# An antibody Fv against the helical face of FliS

A lysine stood out on the helical face of the target, the flagellar protein FliS, where it met both chains of the starting antibody Fv. Around it lay acidic residues, glutamines and patches of hydrophobic surface. All structures and binding changes described here were computed, and none was checked by measurement.

Target sequence: MALPKNQRYVQPQNVREAMEVIQDLFNQYRHEPLTQQLLNYHLGLIQRLQTDIYVTAVKENDPQQLKQLDGMIEAMKTWTQIRTANRPFNAKMKNFKLVSSNRPKFKKHSHKIKGQHNFHAARH

Starting design: VH: QVELVQSGAEVKKPGESLKISCKGSGYTFTVFWIGWVRQAPGKGLEWMGIIYPDDSDTRYSPSFQGQVTISADKSISTAYLQWSSLKASDTAMYYCARTLTRTSIRALFYWGQGTLVTVSS VL: DIALTQPASVSGSPGQSITISCTGTSSDIGGYNYFSWYQQHPGKAPKLMIYETFMRASGVSNRFSGSKSGNTASLTISGLQAEDEADYYCSSFSDDTFTFVFGGGTKLTVL

Co-folded model of the target and the binder:
């Protein structure tokens, strides 16, 4: 499927809605051929999560939601690393976390580990 | 709008103590890491360490572990860099800088104006 | 544990494109090598230009772009202008040690 023709991000009413919209967009494009246009679109969504959405999430003061937002940002960065290294991406985002595809697949870590889990846990 | 304002320039002698400050405004101070960066005259940038003000989780560069103390007072939105005994080699410009999010810490987004510390024998 | 090597200087003429390289010494940083680029004019604080290898910081001109190949990150400046003359530092973050590492810096001269 090609990049959605209308990329306009509708203003969300809250952080949860914004995260759900971005998760659905990510899942639509996660397997599309990596063009510069797709990469820029993806990076723009990450930047929204890190900036205006993040500021709102801090104001909403919901610790679990902020933890989910942090995890979602890291999940989308993982896609960037894998796809720009010309490696296949074998996951989708569910509940703002990457989950393995339904195909049988051994070990979550192939040859290089994604971001440090200890690193993430240190902020809890 | 995010702003980091550092304390003024310092002229000190070797062996003296010093505590310089970095006050954050325009954002929720406790939810973002503050890092400290040194730049000796005519030299490059050196990362010294970083602190999460909410719980004072502090990490140091191996080169600065035990040489300085990084701390924060979240009640006044201020981070600190402190020496118990200055050396002439501590002469440098010192910057504080904030990360983008509490987990997006791989870059320093907002920078203070710098504090020049001169330590002369 | 990463060390970042940059050329000491690069130069270009107004309107040209130039590229500054930043090469890491450890392949074990893996696919999580996140590079950043900072611009510093004399007497000024550093300014973040590129983060997470590819992303322009807010308010940074689209003449600045970042890329990566293997352990080498690149900052490309197109349409070179006199105001681009500055020192440029790359940096990376070590997940293993929870530390930043800066490259030695590159002086860009616009001739």
């Amino acid at each position: 499927m090609a990049l959605p023709k209308n990329q306009r991000y509708v203003q969300p009413q809250n952080v949860r809605e914004a995260m759900e919209v971005i998760q659905d967009l990510f899942n639509q494009y996660r397997h599309e051929p990596l063009t510069q246009q797709l990469l820029n679109y993806h990076l723009g969504l990450i930047q929204r999560l890190q900036t205006d959405i993040y500021v709102t999430a801090v104001k909403e003061n919901d610790p679990q939601q902020l933890k989910q937002l942090d995890g979602m940002i890291e999940a989308m960065k993982t896609w960037t690393q894998i796809r720009t290294a010309n490696r296949p991406f074998n996951a989708k985002m569910k509940n703002f976390k990457l989950v393995s595809s339904n195909r049988p697949k051994f070990k979550k870590h192939s040859h290089k580990i994604k971001g440090q889990h200890n690193f993430h846990a240190a902020r809890h | 709008q995010v702003e980091l304002v550092q304390s003024g320039a310092e002229v000190k002698k070797p062996g003296e103590s010093l505590k310089i400050s970095c006050k954050g405004s325009g954002y929720t101070f406790t939810v973002f890491w503050i890092g400290w960066v040194r730049q000796a005259p005519g030299k490059g940038l050196e990362w010294m360490g970083i602190i999460y003000p909410d719980d004072s989780d502090t990490r140091y560069s191996p080169s600065f572990q035990g040489q300085v103390t990084i701390s924060a007072d979240k009640s006044i939105s201020t981070a600190y860099l402190q020496w118990s005994s200055l050396k002439a080699s501590d002469t440098a410009m010192y910057y504080c800088a904030r990360t983008l999010t509490r987990t997006s810490i791989r870059a320093l987004f907002y920078w203070g104006q710098g504090t020049l510390v001169t330590v002369s024998s | 544990d990463i060390a970042l090597t940059q050329p000491a200087s690069v130069s270009g003429s107004p309107g040209q494109s130039i590229t500054i390289s930043c090469t890491g010494t450890s392949s074990d940083i893996g696919g999580y090598n996140y590079f950043s680029w900072y611009q510093q004019h004399p007497g000024k604080a550093p300014k973040l230009m590129i983060y997470e290898t590819f992303m322009r910081a807010s308010g940074v001109s689209n003449r600045f772009s970042g890329s990566k190949s293997g352990n080498t990150a690149s900052l490309t400046i197109s349409g070179l202008q006199a105001e681009d003359e500055a020192d440029y530092y790359c940096s990376s973050f070590s997940d293993d040690t929870f530390t930043f590492v800066f490259g030695g810096g590159t002086k860009l001269t616009v001739l």

Numbering runs sequentially along each chain and follows no antibody scheme. Binder residues are marked VH or VL. Each mutant was made from the running best, initially the starting design, and compared with it.

## CDR-H3 at target Asp70

VH T103Q replaced a threonine that lay against target Asp70 and hydrogen-bonded to it. This mutant was predicted to engage the target about as strongly as the running best did, and it was not kept. In a shifted pose, the glutamine still touched Asp70 and reached target Ile113 and Lys114, hydrogen-bonding to their backbone. It also rested on Ile113, as did VH Ile105 and VL Phe98. These gains may have only offset the lost hydrogen bond.

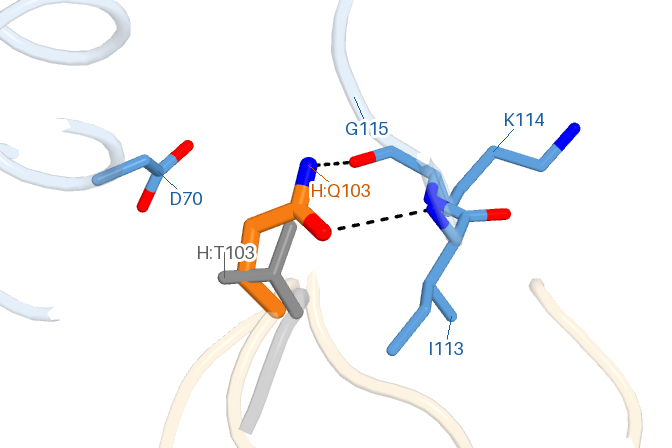
VH T103Q near target Asp70, Ile113 and Lys114, with the old binder laid onto the new pose, the old side chain gray, the new one orange and target residues blue. Here and below, any dashes link polar atoms that lie close in one sampled model; the discussion ignores those that don't recur across predictions.

## The VL loops at target Thr80, Gln81 and Thr84

VL Y34N removed a CDR-L1 ring that rested on target Gln81. The calculation placed it level with the running best, so the tyrosine stayed. The pose moved and the asparagine only grazed Gln81, suggesting that close packing there contributed little.

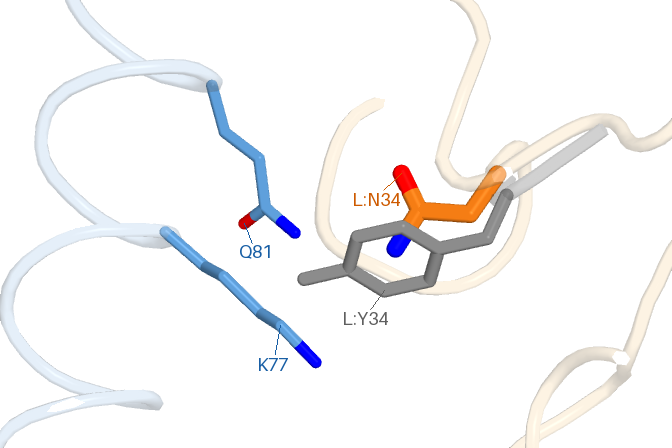
VL Y34N with target Lys77 and Gln81.

VL F54G deleted a CDR-L2 side chain that covered target Thr80 and Thr84. Owing to this substitution, the modelled complex weakened greatly, and the mutant was dropped. No reliable pose emerged. Glycine probably cost both hydrophobic contact and loop rigidity.

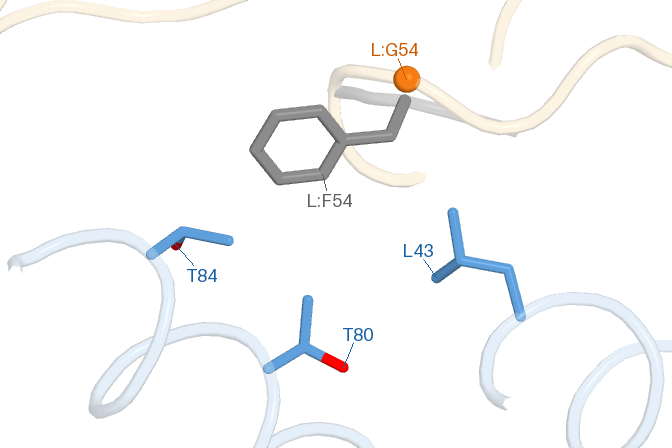
VL F54G laid onto the earlier pose, beside target Leu43, Thr80 and Thr84.

## The CDR-H3 tip at target Leu66 and Asp70

VH R102K exchanged an arginine that leaned on target Leu66 and formed a salt bridge with Asp70. According to the prediction, it made the binder far worse at holding the target, and arginine was retained. The mutant could not be placed with confidence. Since lysine kept the charge, the longer reach or the flat, hydrogen-bonding head of arginine likely mattered.

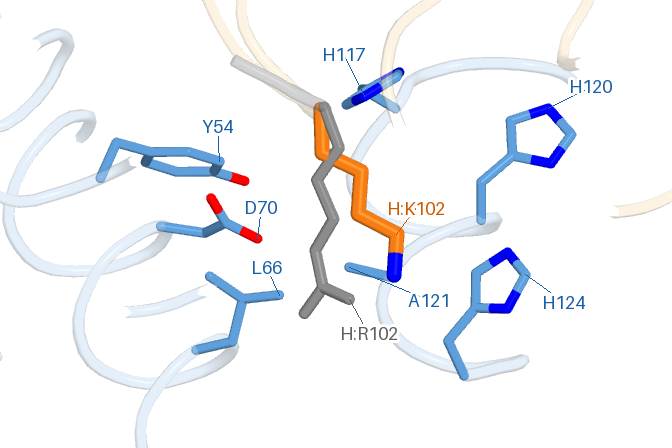
VH R102K with target residues including Tyr54, Leu66 and Asp70.

VH T103L put leucine in place of the threonine that hydrogen-bonded to target Asp70. Predicted affinity after this substitution was sharply reduced, so it was discarded. The binding pose was uncertain. Because glutamine had been tolerated, this position beside a carboxylate seemed to prefer a polar side chain.

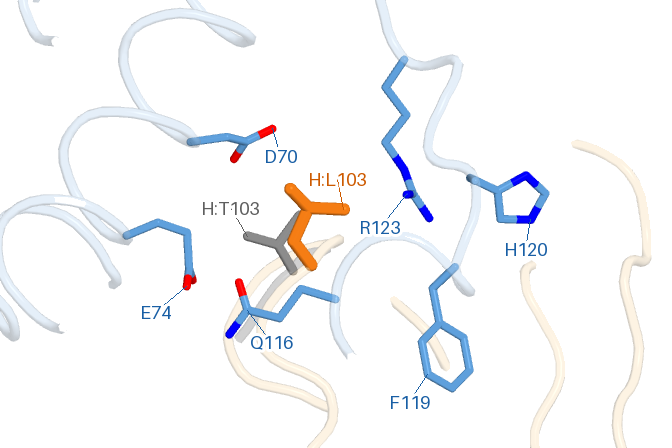
VH T103L with target residues including Asp70, Glu74 and Phe119.

## CDR-L3, CDR-H1 and CDR-L1 at the margins

VL F100W enlarged a CDR-L3 ring that had no lasting contact with the target. This mutant was predicted to engage FliS more strongly than the running best did, and it took over that role. The pose shifted, but tryptophan made no consistent target contact either, so the contacts did not explain the gain.

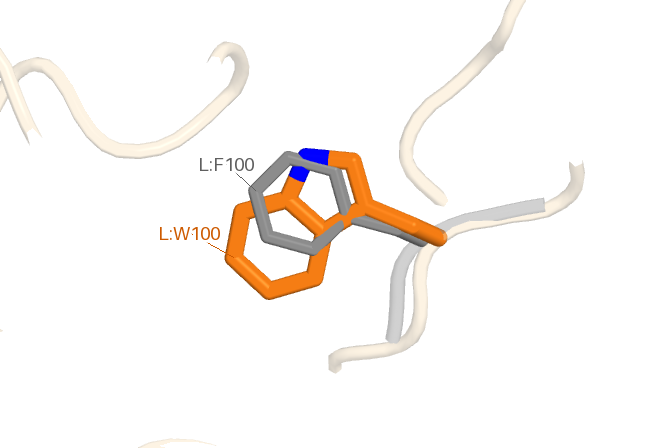
VL F100W, with no target residue close enough to be drawn.

VH V31K and VL I29V came together, changing a valine that touched target Val58 and an isoleucine without a regular target partner. The calculation ranked the pair far below the running best, and neither was kept. In the altered pose, lysine still met Val58, while VL Val29 found no partner. A charge beside hydrophobic surface may have been costly, but the two effects could not be separated.

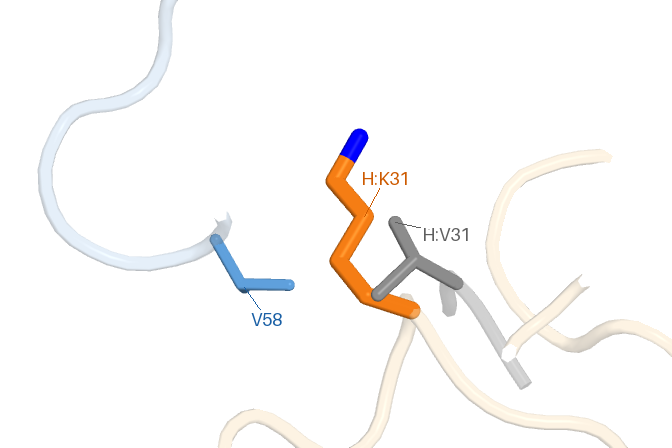
VH V31K against target Val58.

## Around target Gln47, Gln50 and Tyr54

VL Y51N and VL F54N replaced two aromatic residues. The framework tyrosine had hydrogen-bonded to target Gln47 and Gln50, and the phenylalanine had covered target Thr80 and Thr84. With both substitutions, the complex was computed to weaken severely, leaving the running best unchanged. There was no dependable pose. Asparagine was plausibly too short for the first role and too polar for the second, though either loss might have dominated.

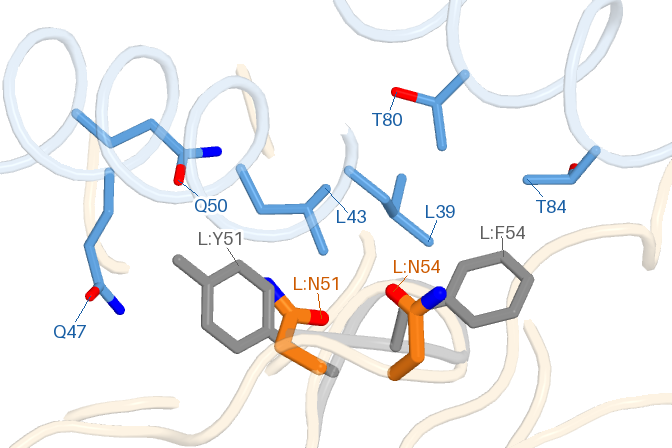
VL Y51N and F54N laid onto the earlier pose, near target Gln47, Gln50, Thr80 and Thr84.

VH T28V and VH T101Y changed two threonines, the first lying against target Val58 and the second against target Gln50 and Tyr54. By the prediction, they left the binder much less able to hold the target, and both were set aside. No trustworthy pose was found. Tyrosine may have crowded the helix, although neither substitution was tested alone.

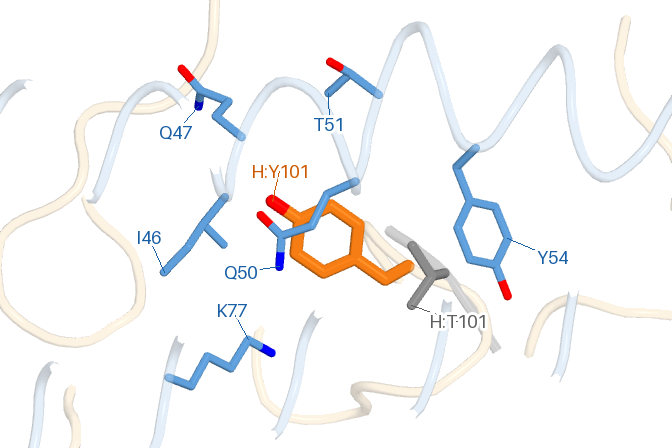
VH T101Y laid onto the earlier pose, among target residues including Gln50, Thr51 and Tyr54.

## Target Lys77 and its surroundings

VH R106N removed an arginine that formed a salt bridge with target Glu74 but also sat near the positive charge of target Lys77. Expected affinity improved, and the substitution joined VL F100W in the running best. The pose shifted, the salt bridge disappeared and asparagine just brushed Lys77. Relief from repulsion may have outweighed the lost ion pair.

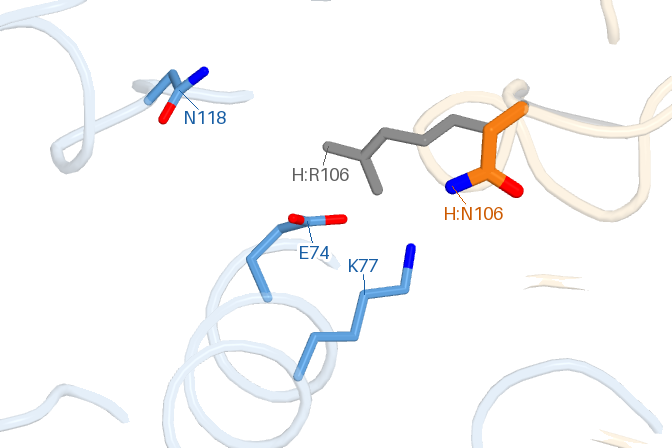
VH R106N with target Glu74, Lys77 and Asn118.

VH V31F and VH S104N enlarged the valine on target Val58 and a serine that hydrogen-bonded to target Gln50 and Lys77. The modelled mutant engaged the target far less strongly than the running best did and went no further. In a changed pose, phenylalanine reached both Val58 and target Leu66, while asparagine lost the hydrogen bonds and scarcely met Gln50. That loss was a plausible cause, but the bulkier ring could also have displaced the binder.

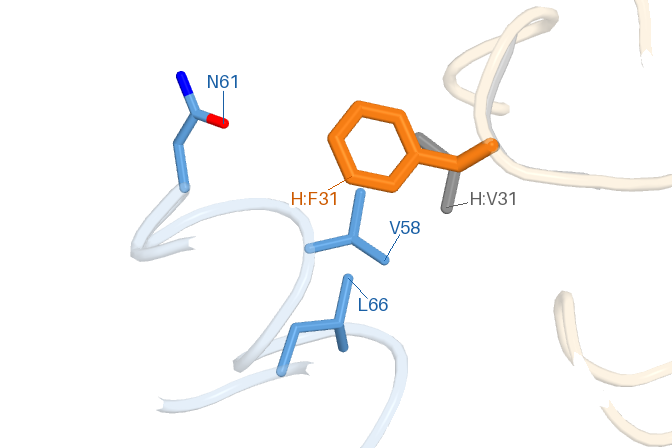
VH V31F with target Val58, Asn61 and Leu66.

VH N106R reverted the asparagine that brushed target Lys77, and the accompanying VL T53D changed a threonine with no stable target contact. Computation put this mutant far beneath the running best, so it was rejected. The pose moved, and arginine regained both its salt bridge to target Glu74 and its closeness to Lys77. The aspartate made no lasting contact. The result fitted the idea of charge repulsion, although the aspartate may have added its own penalty.

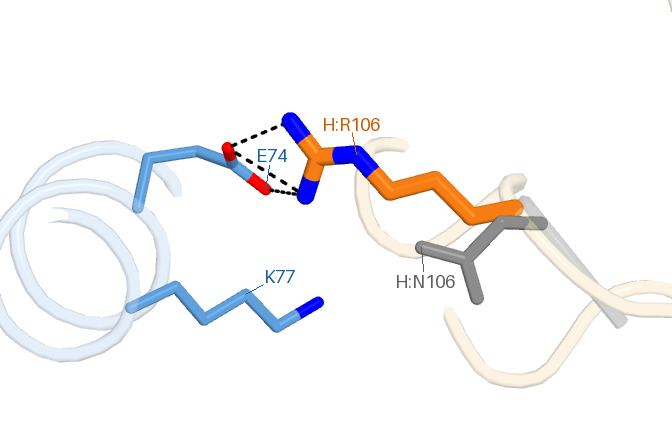
VH N106R with target Glu74 and Lys77.

## CDR-H3 against target Gln50 and Tyr54

VH T101S took one methyl group from the threonine nestled against target Gln50 and Tyr54. As a result, the predicted complex became much weaker, and threonine stayed. The mutant had no well-defined pose. Together with the earlier tyrosine mutant, this suggested a snug space suited to a small, branched side chain.

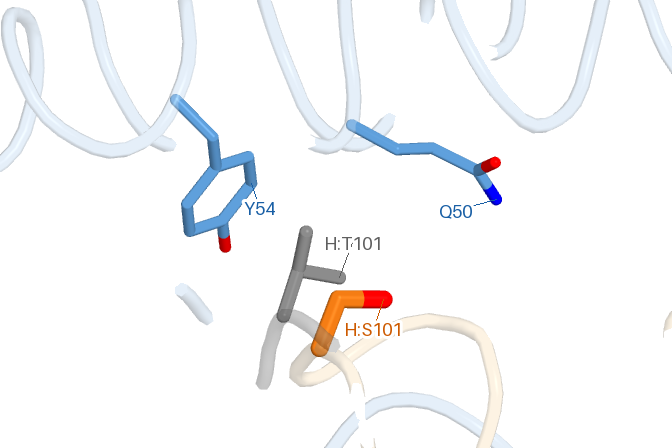
VH T101S with target Gln50 and Tyr54.

## CDR-L1 and CDR-L2 across the helices

VL Y32K and VL F54L replaced a tyrosine with no persistent target contact and the ring over target Thr80 and Thr84. According to the prediction, the pair made the binder better at holding the target, and both entered the running best. Lysine lightly touched target Gln81, while leucine skimmed target Leu39, Leu43, Thr80 and Thr84. The shifted pose also brought VH Arg59 near target Arg123, a like charge.

These faint contacts did not clearly explain the gain, and neither substitution could be credited alone. Unlike glycine and asparagine, however, leucine preserved hydrophobic bulk at VL position 54, which may be why it was accommodated.

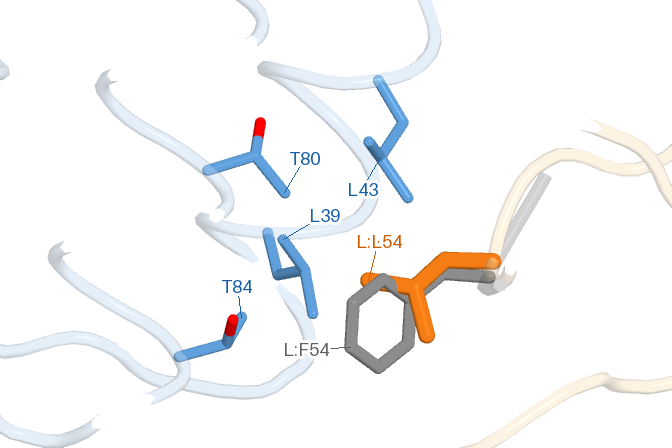
VL F54L with target Leu39, Leu43, Thr80 and Thr84.

VL E52Q neutralized a glutamate that hydrogen-bonded to target Gln50 and lay along target Lys77, forming a salt bridge with it. Computed affinity fell steeply, and glutamate was retained. No pose could be assigned reliably. Since glutamine is nearly the same size, the missing negative charge was the likeliest cause.

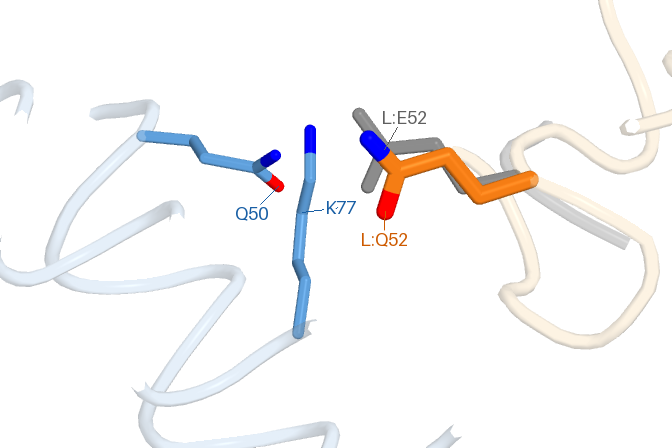
VL E52Q laid onto the earlier pose, beside target Gln50 and Lys77.

## The whole interface

The best design overall carried VH R106N with VL Y32K, F54L and F100W. It was predicted to bind far better than the starting design, and its interface was modelled with confidence.

Final design: VH: QVELVQSGAEVKKPGESLKISCKGSGYTFTVFWIGWVRQAPGKGLEWMGIIYPDDSDTRYSPSFQGQVTISADKSISTAYLQWSSLKASDTAMYYCARTLTRTSINALFYWGQGTLVTVSS VL: DIALTQPASVSGSPGQSITISCTGTSSDIGGKNYFSWYQQHPGKAPKLMIYETLMRASGVSNRFSGSKSGNTASLTISGLQAEDEADYYCSSFSDDTFTWVFGGGTKLTVL

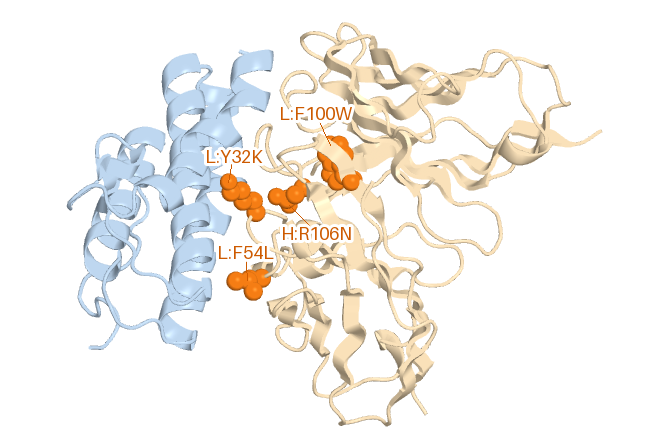
The whole final complex, with the target pale blue, the binder pale orange and the side chains that differ from the start as orange spheres.

The predictions favored an interface carried by CDR-H3 and CDR-L2, with carefully placed charges. Target Lys77 was best met by glutamate at VL 52 and a neutral asparagine at VH 106. Target Asp70 called for arginine specifically at VH 102, with a polar neighbor at VH 103.

Against target Gln50 and Tyr54, they favored threonine at VH 101, and near target Thr80 and Thr84, a sizeable hydrophobic residue at VL 54. Tryptophan was preferred at VL 100 for reasons the contacts left open. Support for the hydrogen-bonding VH Ser104 and VL Tyr51, the compact VH Val31 and the peripheral VL Lys32 was less direct, as it came only from double mutants.

The changes to avoid, by these predictions, were placing positive charge beside target Lys77, neutralizing its acidic partner, stripping the bulk from VL 54 and putting leucine at VH 103. At VH 101 and 102, even conservative substitutions carried a large computed cost.